# Mutating an antibody against a lactococcin 972 family bacteriocin

The target was a lactococcin 972 family bacteriocin from Erysipelotrichaceae: MKKSIKLKALFCGMMFAATLATSSMVSAATQYPPEGGVWNYGINLSGSYSAYLHPNLYHGSTVNHNGNKYASQAPAGSWSNALARGIYAGCAFYYNI

The starting antibody Fv, numbered sequentially along each chain: VH: EVQLQESGPSLVKPSQTLSLTCSVTGDSITSGFWSWIRKFPGNKLEYMGYILHDGRTIYHPSLKSRISITRDTSKNQHYLQLSSVTTEDTATYYCANGMMDYWGEGTLVTVSA VL: DIVLTQSPATLSVTPGDSVSLSCRASQSVEFFLHWYQQKSHESPRLLIKYAKVLNSGIPSRFSGSGSGTDFTLSINSVETEDFGMYFCQQLFGTPYTFGGGTKLEIK

A model of the two together, with the target as the first chain:
Amino acid sequence: MKKSIKLKALFCGMMFAATLATSSMVSAATQYPPEGGVWNYGINLSGSYSAYLHPNLYHGSTVNHNGNKYASQAPAGSWSNALARGIYAGCAFYYNI
Amino acid sequence: EVQLQESGPSLVKPSQTLSLTCSVTGDSITSGFWSWIRKFPGNKLEYMGYILHDGRTIYHPSLKSRISITRDTSKNQHYLQLSSVTTEDTATYYCANGMMDYWGEGTLVTVSA
Amino acid sequence: DIVLTQSPATLSVTPGDSVSLSCRASQSVEFFLHWYQQKSHESPRLLIKYAKVLNSGIPSRFSGSGSGTDFTLSINSVETEDFGMYFCQQLFGTPYTFGGGTKLEIK
């Protein structure tokens, strides 16, 4: 079986996908995925990022900009850090285990 | 609203297999992860293990040789089996979701000859 | 295994008192620590998640603080419904473990 991925998408620059969450463009957000761990995503000085820490499982995170994927994977207990460098809008953010 | 309910026998004989069912309503067990916890006499809690949305399991090392957590996604149920029980396995057994903000009512299982 | 040590074992107070319950981990669990209340004949109730985040529906008189190895649950102005057992739990390392509990009882 291929890697099983549960993805949550949030579009940067316009609005959040799920709940319309923040009232404007997200510069930094934290969520606590139902699969465990901590998911940080948004925009920093370097660009659009997606960072995920799962203390117990191999995991990853992704930034997607117009079909271009910027992905990172990490072993249990380490942050994955995906960065779409220099891109400050139009991104979707993901995590996976 | 998520609700969890444990079911199964309340009395099990030593050396037998303890089998419990957790029935979940208000959420799909194909999301997140789902846990079994037990509380011994004397208020000691033990996290037994969990099953992830995709069927992967993690068990407490001391139980690894005796525990099995499985699921039936069509029934939205997950199951605990603990083999070769002794009187030391007497406890109240709970199921919970992965965030642990929803717990079943708990079921007392007594292991006695 | 990561050991969580809760103190005191029992805390006797009068309604209206403010209290603090301690949970100390044998090694850093960063912020992966939850607090639960369990009243007699009830299931545990999640109060605080990730050291400091108040769970939905929990009164604001409850708060959590700490990180790493030292954690505190604070109850500002204890109410009669607050008496019972309090447990901490770490979710940083497997196996997940619970503290031994603090009994909050009426003086």

All structures and binding effects here were computed, and only experiments could confirm them.

## Candidate 1

The first mutations were heavy D54→T + light F92→W + light T94→I. The starting antibody had no reliable pose from which to read contacts.

The candidate was a better predicted binder and became the incumbent. In CDR-L3, light W92 lay against target P55 and G77 and made a backbone hydrogen bond to target N56, which light I94 also touched. Heavy T54 found no consistent partner. Tryptophan's broad ring suits proline and glycine surfaces, though its share of the gain was not isolated.

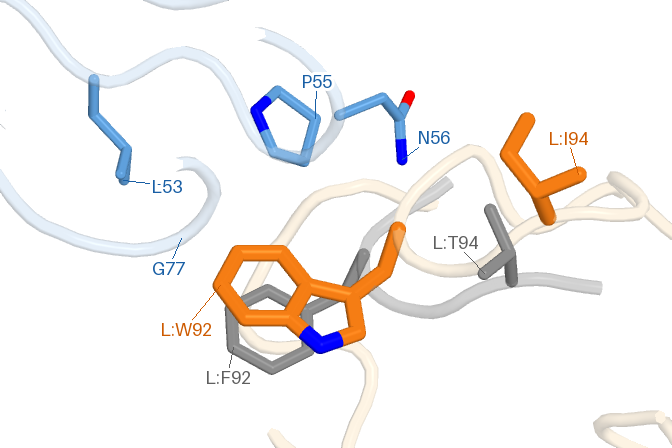
Light F92→W + T94→I near target P55, N56 and G77, with old side chains gray, new ones orange and target residues blue. In every panel, a dashed line is a polar contact in that particular model; the discussion ignores those that don't recur across predictions.

## Candidate 2

Next came heavy R56→V + light L91→H + light W92→V. Heavy R56 had grazed target L57, light L91 had brushed target P55 and N56, and light W92 had contacted target P55, N56 and G77.

The combination was predicted to be strongly deleterious, leaving no dependable pose. Valine probably could not cover the surface the tryptophan had.

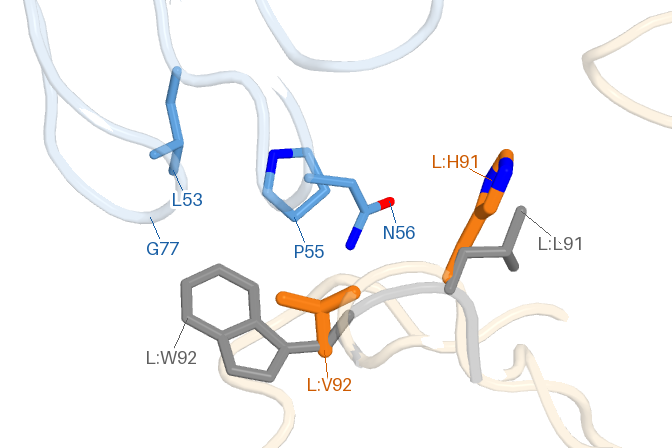
Light W92→V + L91→H, overlaid on the incumbent's pose near target P55, N56 and G77.

## Candidate 3

This candidate carried heavy G32→A + heavy F33→L + light G93→A. Heavy F33 had rested on target P34 and E35, with a backbone-to-backbone hydrogen bond to P34. Heavy G32 had skimmed the same pair, and light G93 target N56.

The modelled interface deteriorated sharply, and the pose became uncertain. Glycine permits backbone shapes that alanine resists, so either loop may have been strained.

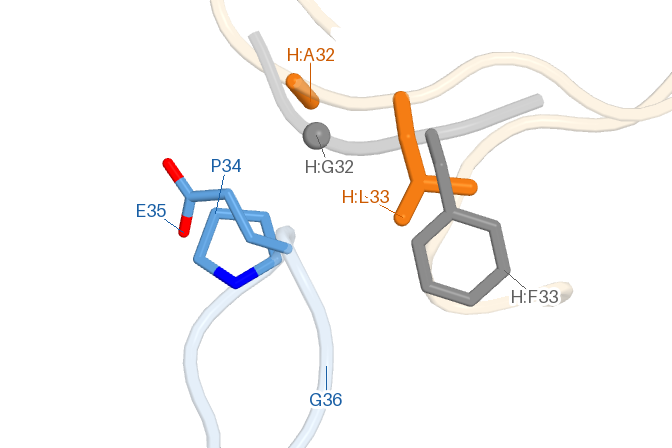
Heavy F33→L + G32→A beside target P34, E35 and G36.

## Candidate 4

Heavy S31→H + F33→R + L52→I followed. Heavy S31 had lacked a regular partner, heavy F33 had contacted target P34 and E35, and heavy L52 had leaned on target E35.

This was a far better predicted binder and took over as incumbent. Heavy R33 kept the backbone bond to target P34 and lay against E35, which heavy H31 just reached. Heavy I52 met target I97. Heavy G32 and H53 gained hydrogen bonds to target E35, and heavy R56 settled against target L57, although light W92 left target G77. Positive charge and hydrogen bonds around the glutamate plausibly helped, but no salt bridge was evident.

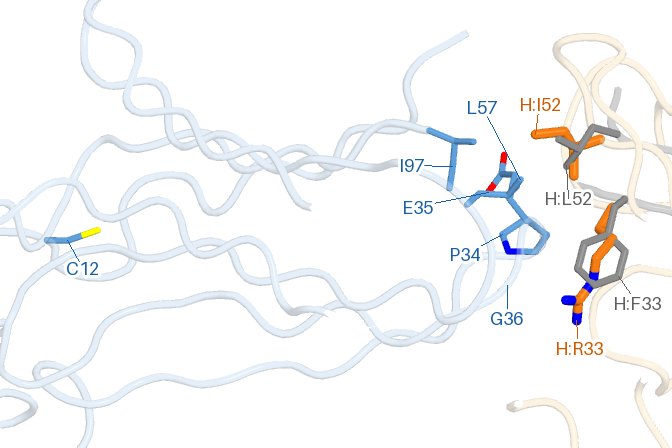
Heavy F33→R + L52→I with target P34, E35, L57 and I97.

## Candidate 5

In heavy H31→K + heavy I58→L + light I94→W, the outgoing residues had touched target E35 (faintly), L57 and N56, respectively.

The set was computed to be highly unfavorable. Heavy K31 and L58 made no lasting contacts, light W94 only grazed target N56, and heavy G32 lost its bond to target E35. Leucine branches farther from the backbone than isoleucine, which may have spoiled the fit against target L57.

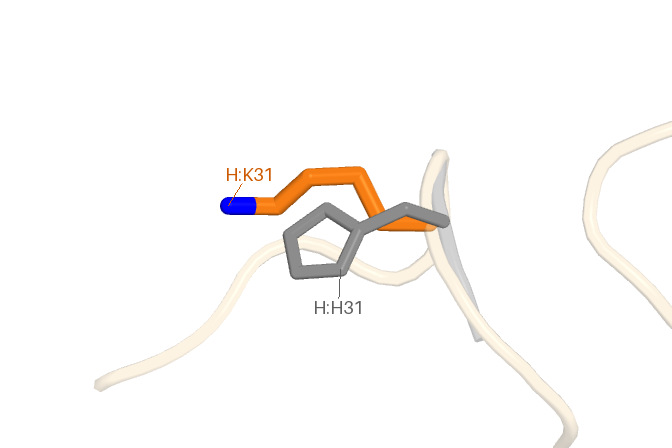
Heavy H31→K, with the incumbent overlaid on the new pose and no target residue near enough to draw.

## Candidate 6

Here the mutations were heavy I58→L + light Y50→R + light I94→F. Heavy I58 had sat against target L57, light Y50 against target Y32 and V38, and light I94 against target N56.

The result was a much poorer predicted binder with no clear pose. Flexible, charged arginine may have been a poor substitute for a ring on that largely nonpolar patch, though all three contacts were altered together.

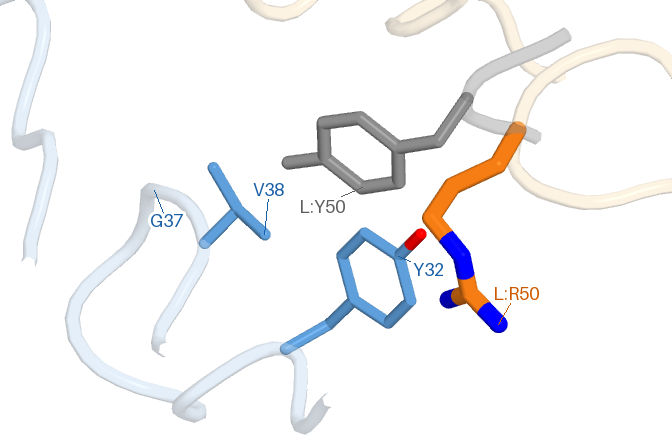
Light Y50→R near target Y32, G37 and V38.

## Candidate 7

This candidate combined heavy I52→V + heavy M99→W + light Y50→S. Heavy I52 had touched target I97, heavy M99 target Y32, and light Y50 both target Y32 and V38.

The modelled interface deteriorated, even though heavy W99 hydrogen-bonded to the backbone of target Y32 and lay on P33 and P34. Heavy V52 touched target L57 instead of I97, and light S50 reached only target Y32. The two shortened side chains may have cost more than the tryptophan added.

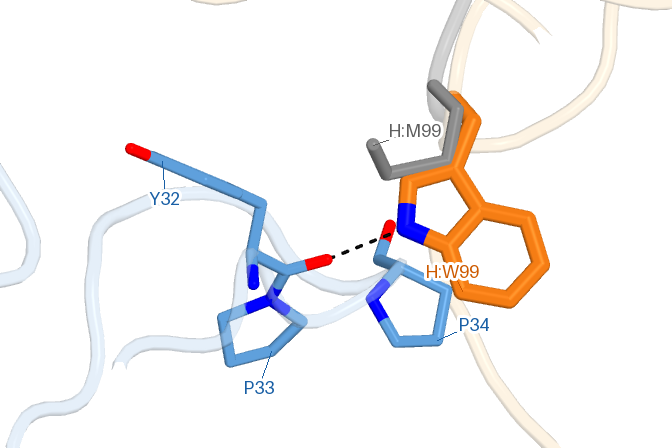
Heavy M99→W beside target Y32, P33 and P34.

## Candidate 8

Light E30→K + L91→S + Y96→L came next. Light E30 had no steady partner, light L91 had brushed target P55 and N56, and light Y96 had pressed against target N56 and hydrogen-bonded to it.

These mutations were predicted to be beneficial, making a new incumbent. Light S91 formed a backbone hydrogen bond to target N56, which light L96 scarcely touched, while light K30 stayed free. Heavy Y50 now hydrogen-bonded to target N56, heavy I58 packed against it, and heavy R56 bonded to the backbone of target Y58.

In exchange, heavy R33 lost its bond to target P34, heavy M99 left target Y32, and light F32 left target G37. Smaller CDR-L3 side chains perhaps let the asparagine settle between the two chains.

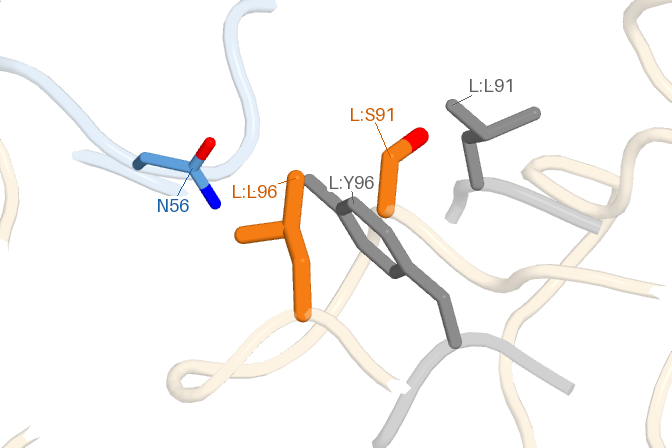
Light L91→S + Y96→L around target N56.

## Candidate 9

The mutations were heavy I52→E + heavy R56→W + light W92→L. Heavy I52 had spanned target E35, L57 and I97, while heavy R56 had touched target L57 and bonded to the backbone of Y58. Light W92 had contacted target P55, N56 and G77.

Predicted binding was far poorer, and no convincing pose emerged. A glutamate between two hydrophobic residues and another acid was a likely liability, as was losing the light-chain tryptophan.

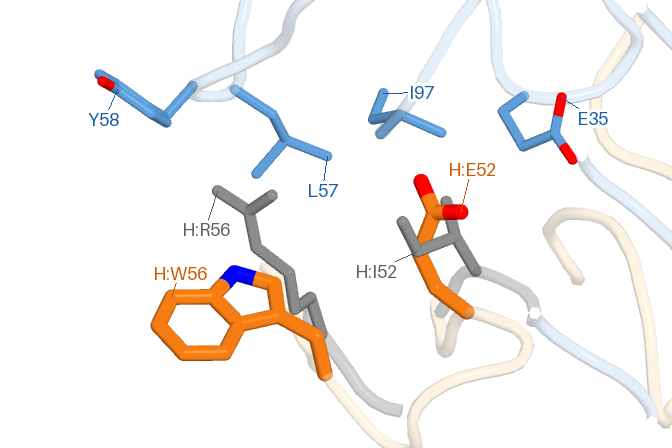
Heavy I52→E + R56→W, overlaid on the incumbent's pose near target E35, L57, Y58 and I97.

## Candidate 10

This candidate introduced light F32→Y + Y50→K + I94→P. Light F32 had covered target L53 and P55, and light I94 had touched target N56. Light Y50 had rested on target Y32 and V38 and hydrogen-bonded to the backbone of G37.

The modelled interface deteriorated badly and lacked a trustworthy pose. Lysine offered no flat ring, the new hydroxyl may have crowded a nonpolar contact, and proline could have bent CDR-L3.

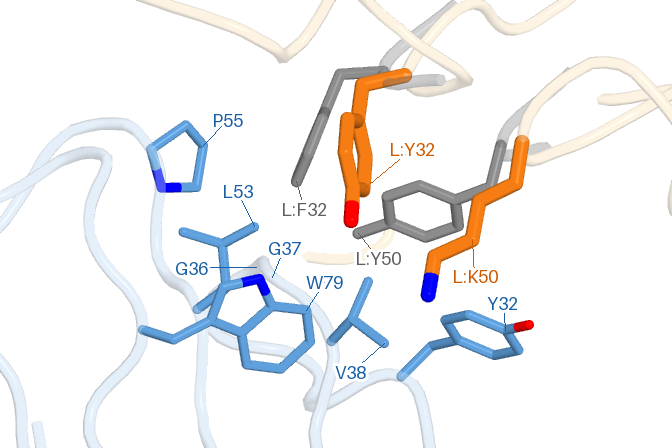
Light F32→Y + Y50→K, overlaid on the incumbent's pose near target Y32, V38, L53 and P55.

## Candidate 11

Heavy I58→N + light F32→L + light Y50→I replaced residues that had touched, in turn, target N56 and L57, target L53 and P55, and target Y32, G37 and V38.

The changes were computed to be very unfavorable, and the pose was unresolved. Both light positions stayed hydrophobic, hinting that ring shape mattered, although polar asparagine beside target L57 could also explain the loss.

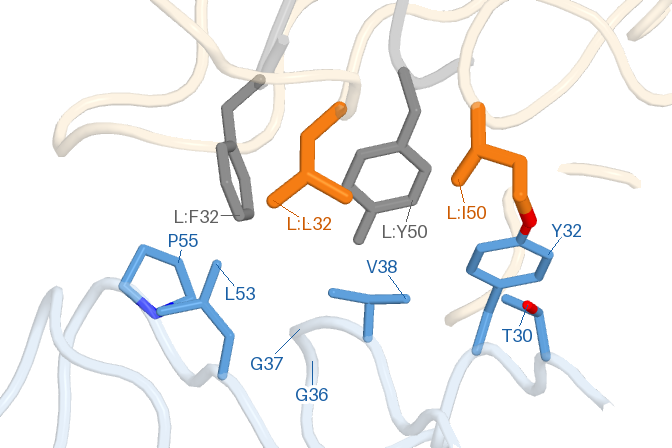
Light F32→L + Y50→I near target Y32, V38, L53 and P55.

## Candidate 12

The next set was heavy I52→V + heavy T54→S + light F32→L. Heavy I52 had contacted target E35, L57 and I97, heavy T54 had grazed target I97, and light F32 had covered target L53 and P55.

This was a poorer predicted binder. Heavy V52 no longer reached target I97, which heavy S54 still grazed, and light L32 kept only target P55. Light F31 picked up target L53 and light Y50 packed on target G37, but heavy Y50 lost target L57. The smaller side chains probably filled the interface less well.

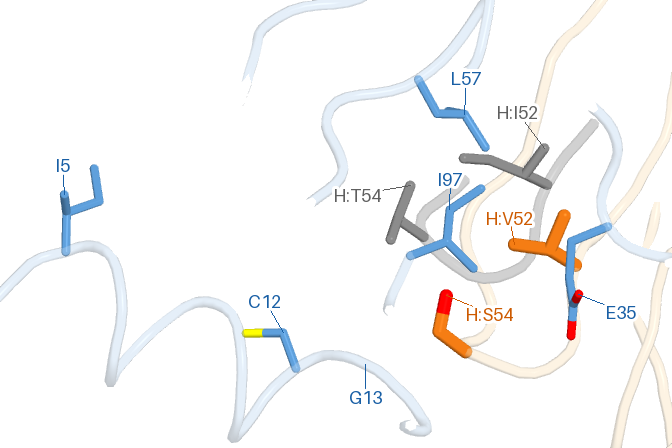
Heavy I52→V + T54→S with target E35, L57 and I97.

## Candidate 13

Heavy G32→D + I52→L + I58→L followed. Heavy G32 had made a backbone hydrogen bond to target E35, heavy I52 had spanned target E35, L57 and I97, and heavy I58 had touched target N56 and L57.

The trio was predicted to be deleterious. Heavy D32 merely brushed target P34, heavy L52 kept only target E35, and heavy L58 only target N56. Heavy R33 gained a bond to the backbone of target E35, but heavy Y50 and R56 lost theirs to target N56 and Y58. Both leucines missed target L57, suggesting that isoleucine's shape mattered, and target E35 may have repelled the aspartate.

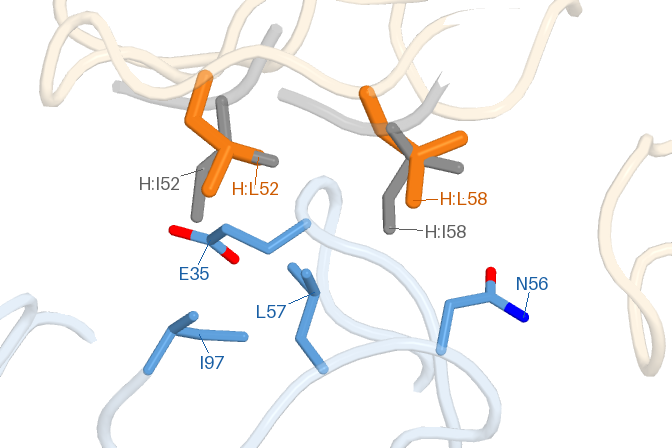
Heavy I52→L + I58→L near target E35, N56, L57 and I97.

## Candidate 14

This candidate carried heavy I52→K + light W92→Y + light I94→S. Heavy I52 had touched target E35, L57 and I97, light W92 target P55, N56 and G77, and light I94 target N56.

It was a far poorer predicted binder, without a settled pose. Lysine might have complemented target E35 but would have suited the neighboring hydrophobic residues poorly, and both light mutations reduced the available packing surface.

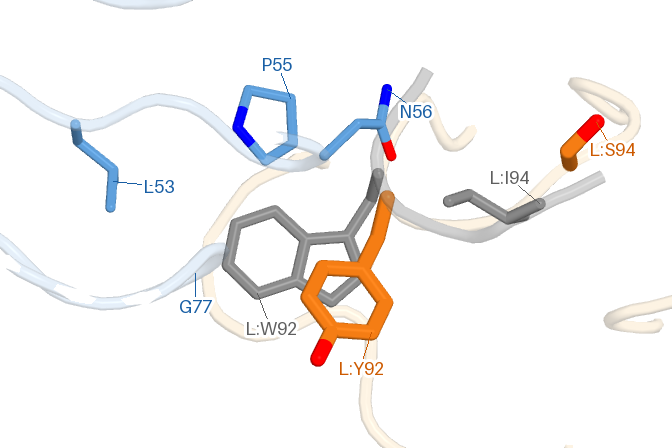
Light W92→Y + I94→S near target P55, N56 and G77.

## Candidate 15

Heavy R33→E + I52→L + T54→D replaced an arginine lying against target E35, an isoleucine spanning target E35, L57 and I97, and a threonine grazing target I97.

The combination was computed to be strongly unfavorable, with no reliable pose. Two added acids, one directly beside target E35, plausibly caused repulsion.

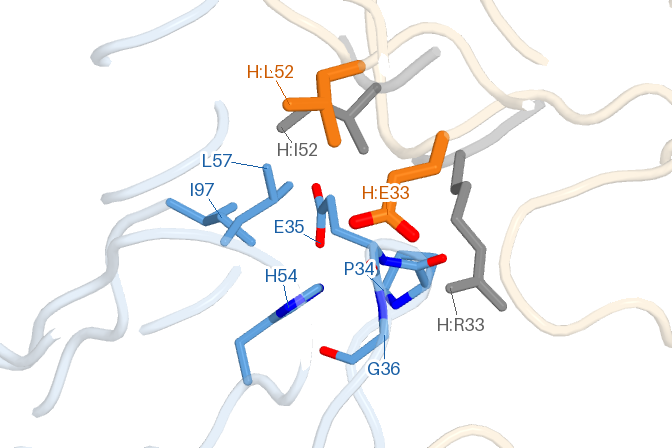
Heavy I52→L + R33→E, overlaid on the incumbent's pose near target P34, E35, L57 and I97.

## The final design and what the target wants

Candidate 8, which also carried the mutations of candidates 1 and 4, was the best overall: VH: EVQLQESGPSLVKPSQTLSLTCSVTGDSITHGRWSWIRKFPGNKLEYMGYIIHTGRTIYHPSLKSRISITRDTSKNQHYLQLSSVTTEDTATYYCANGMMDYWGEGTLVTVSA VL: DIVLTQSPATLSVTPGDSVSLSCRASQSVKFFLHWYQQKSHESPRLLIKYAKVLNSGIPSRFSGSGSGTDFTLSINSVETEDFGMYFCQQSWGIPLTFGGGTKLEIK

It was a far better predicted binder than the starting antibody, although its modelled interface was only moderately certain.

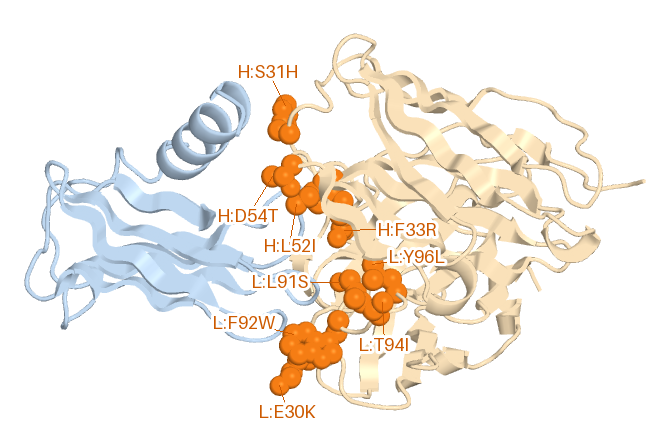
The final complex, with the target pale blue, the binder pale orange and mutated side chains as orange spheres.

Because mutations always came in threes, preferences at single positions remained inferences. Around target E35, the predictions favored glycine at heavy 32, arginine at heavy 33 and the hydrogen-bonding heavy H53. Around target L57, they favored isoleucines at heavy 52 and 58, with heavy R56 reaching the backbone of target Y58. Target N56 was best served by hydrogen bonds from heavy Y50 and light S91 and W92, with light I94 alongside.

The light chain's favored packing residues were largely aromatic: W92 on target P55 and G77, F32 on target L53 and P55, F31 on target V38, and Y50 on target Y32 and V38, where light V53 also touched target Y32.

The predictions argued against acids near target E35, either charge at heavy 52, leucine in place of the two heavy isoleucines, and replacing light F32, Y50, W92 or I94.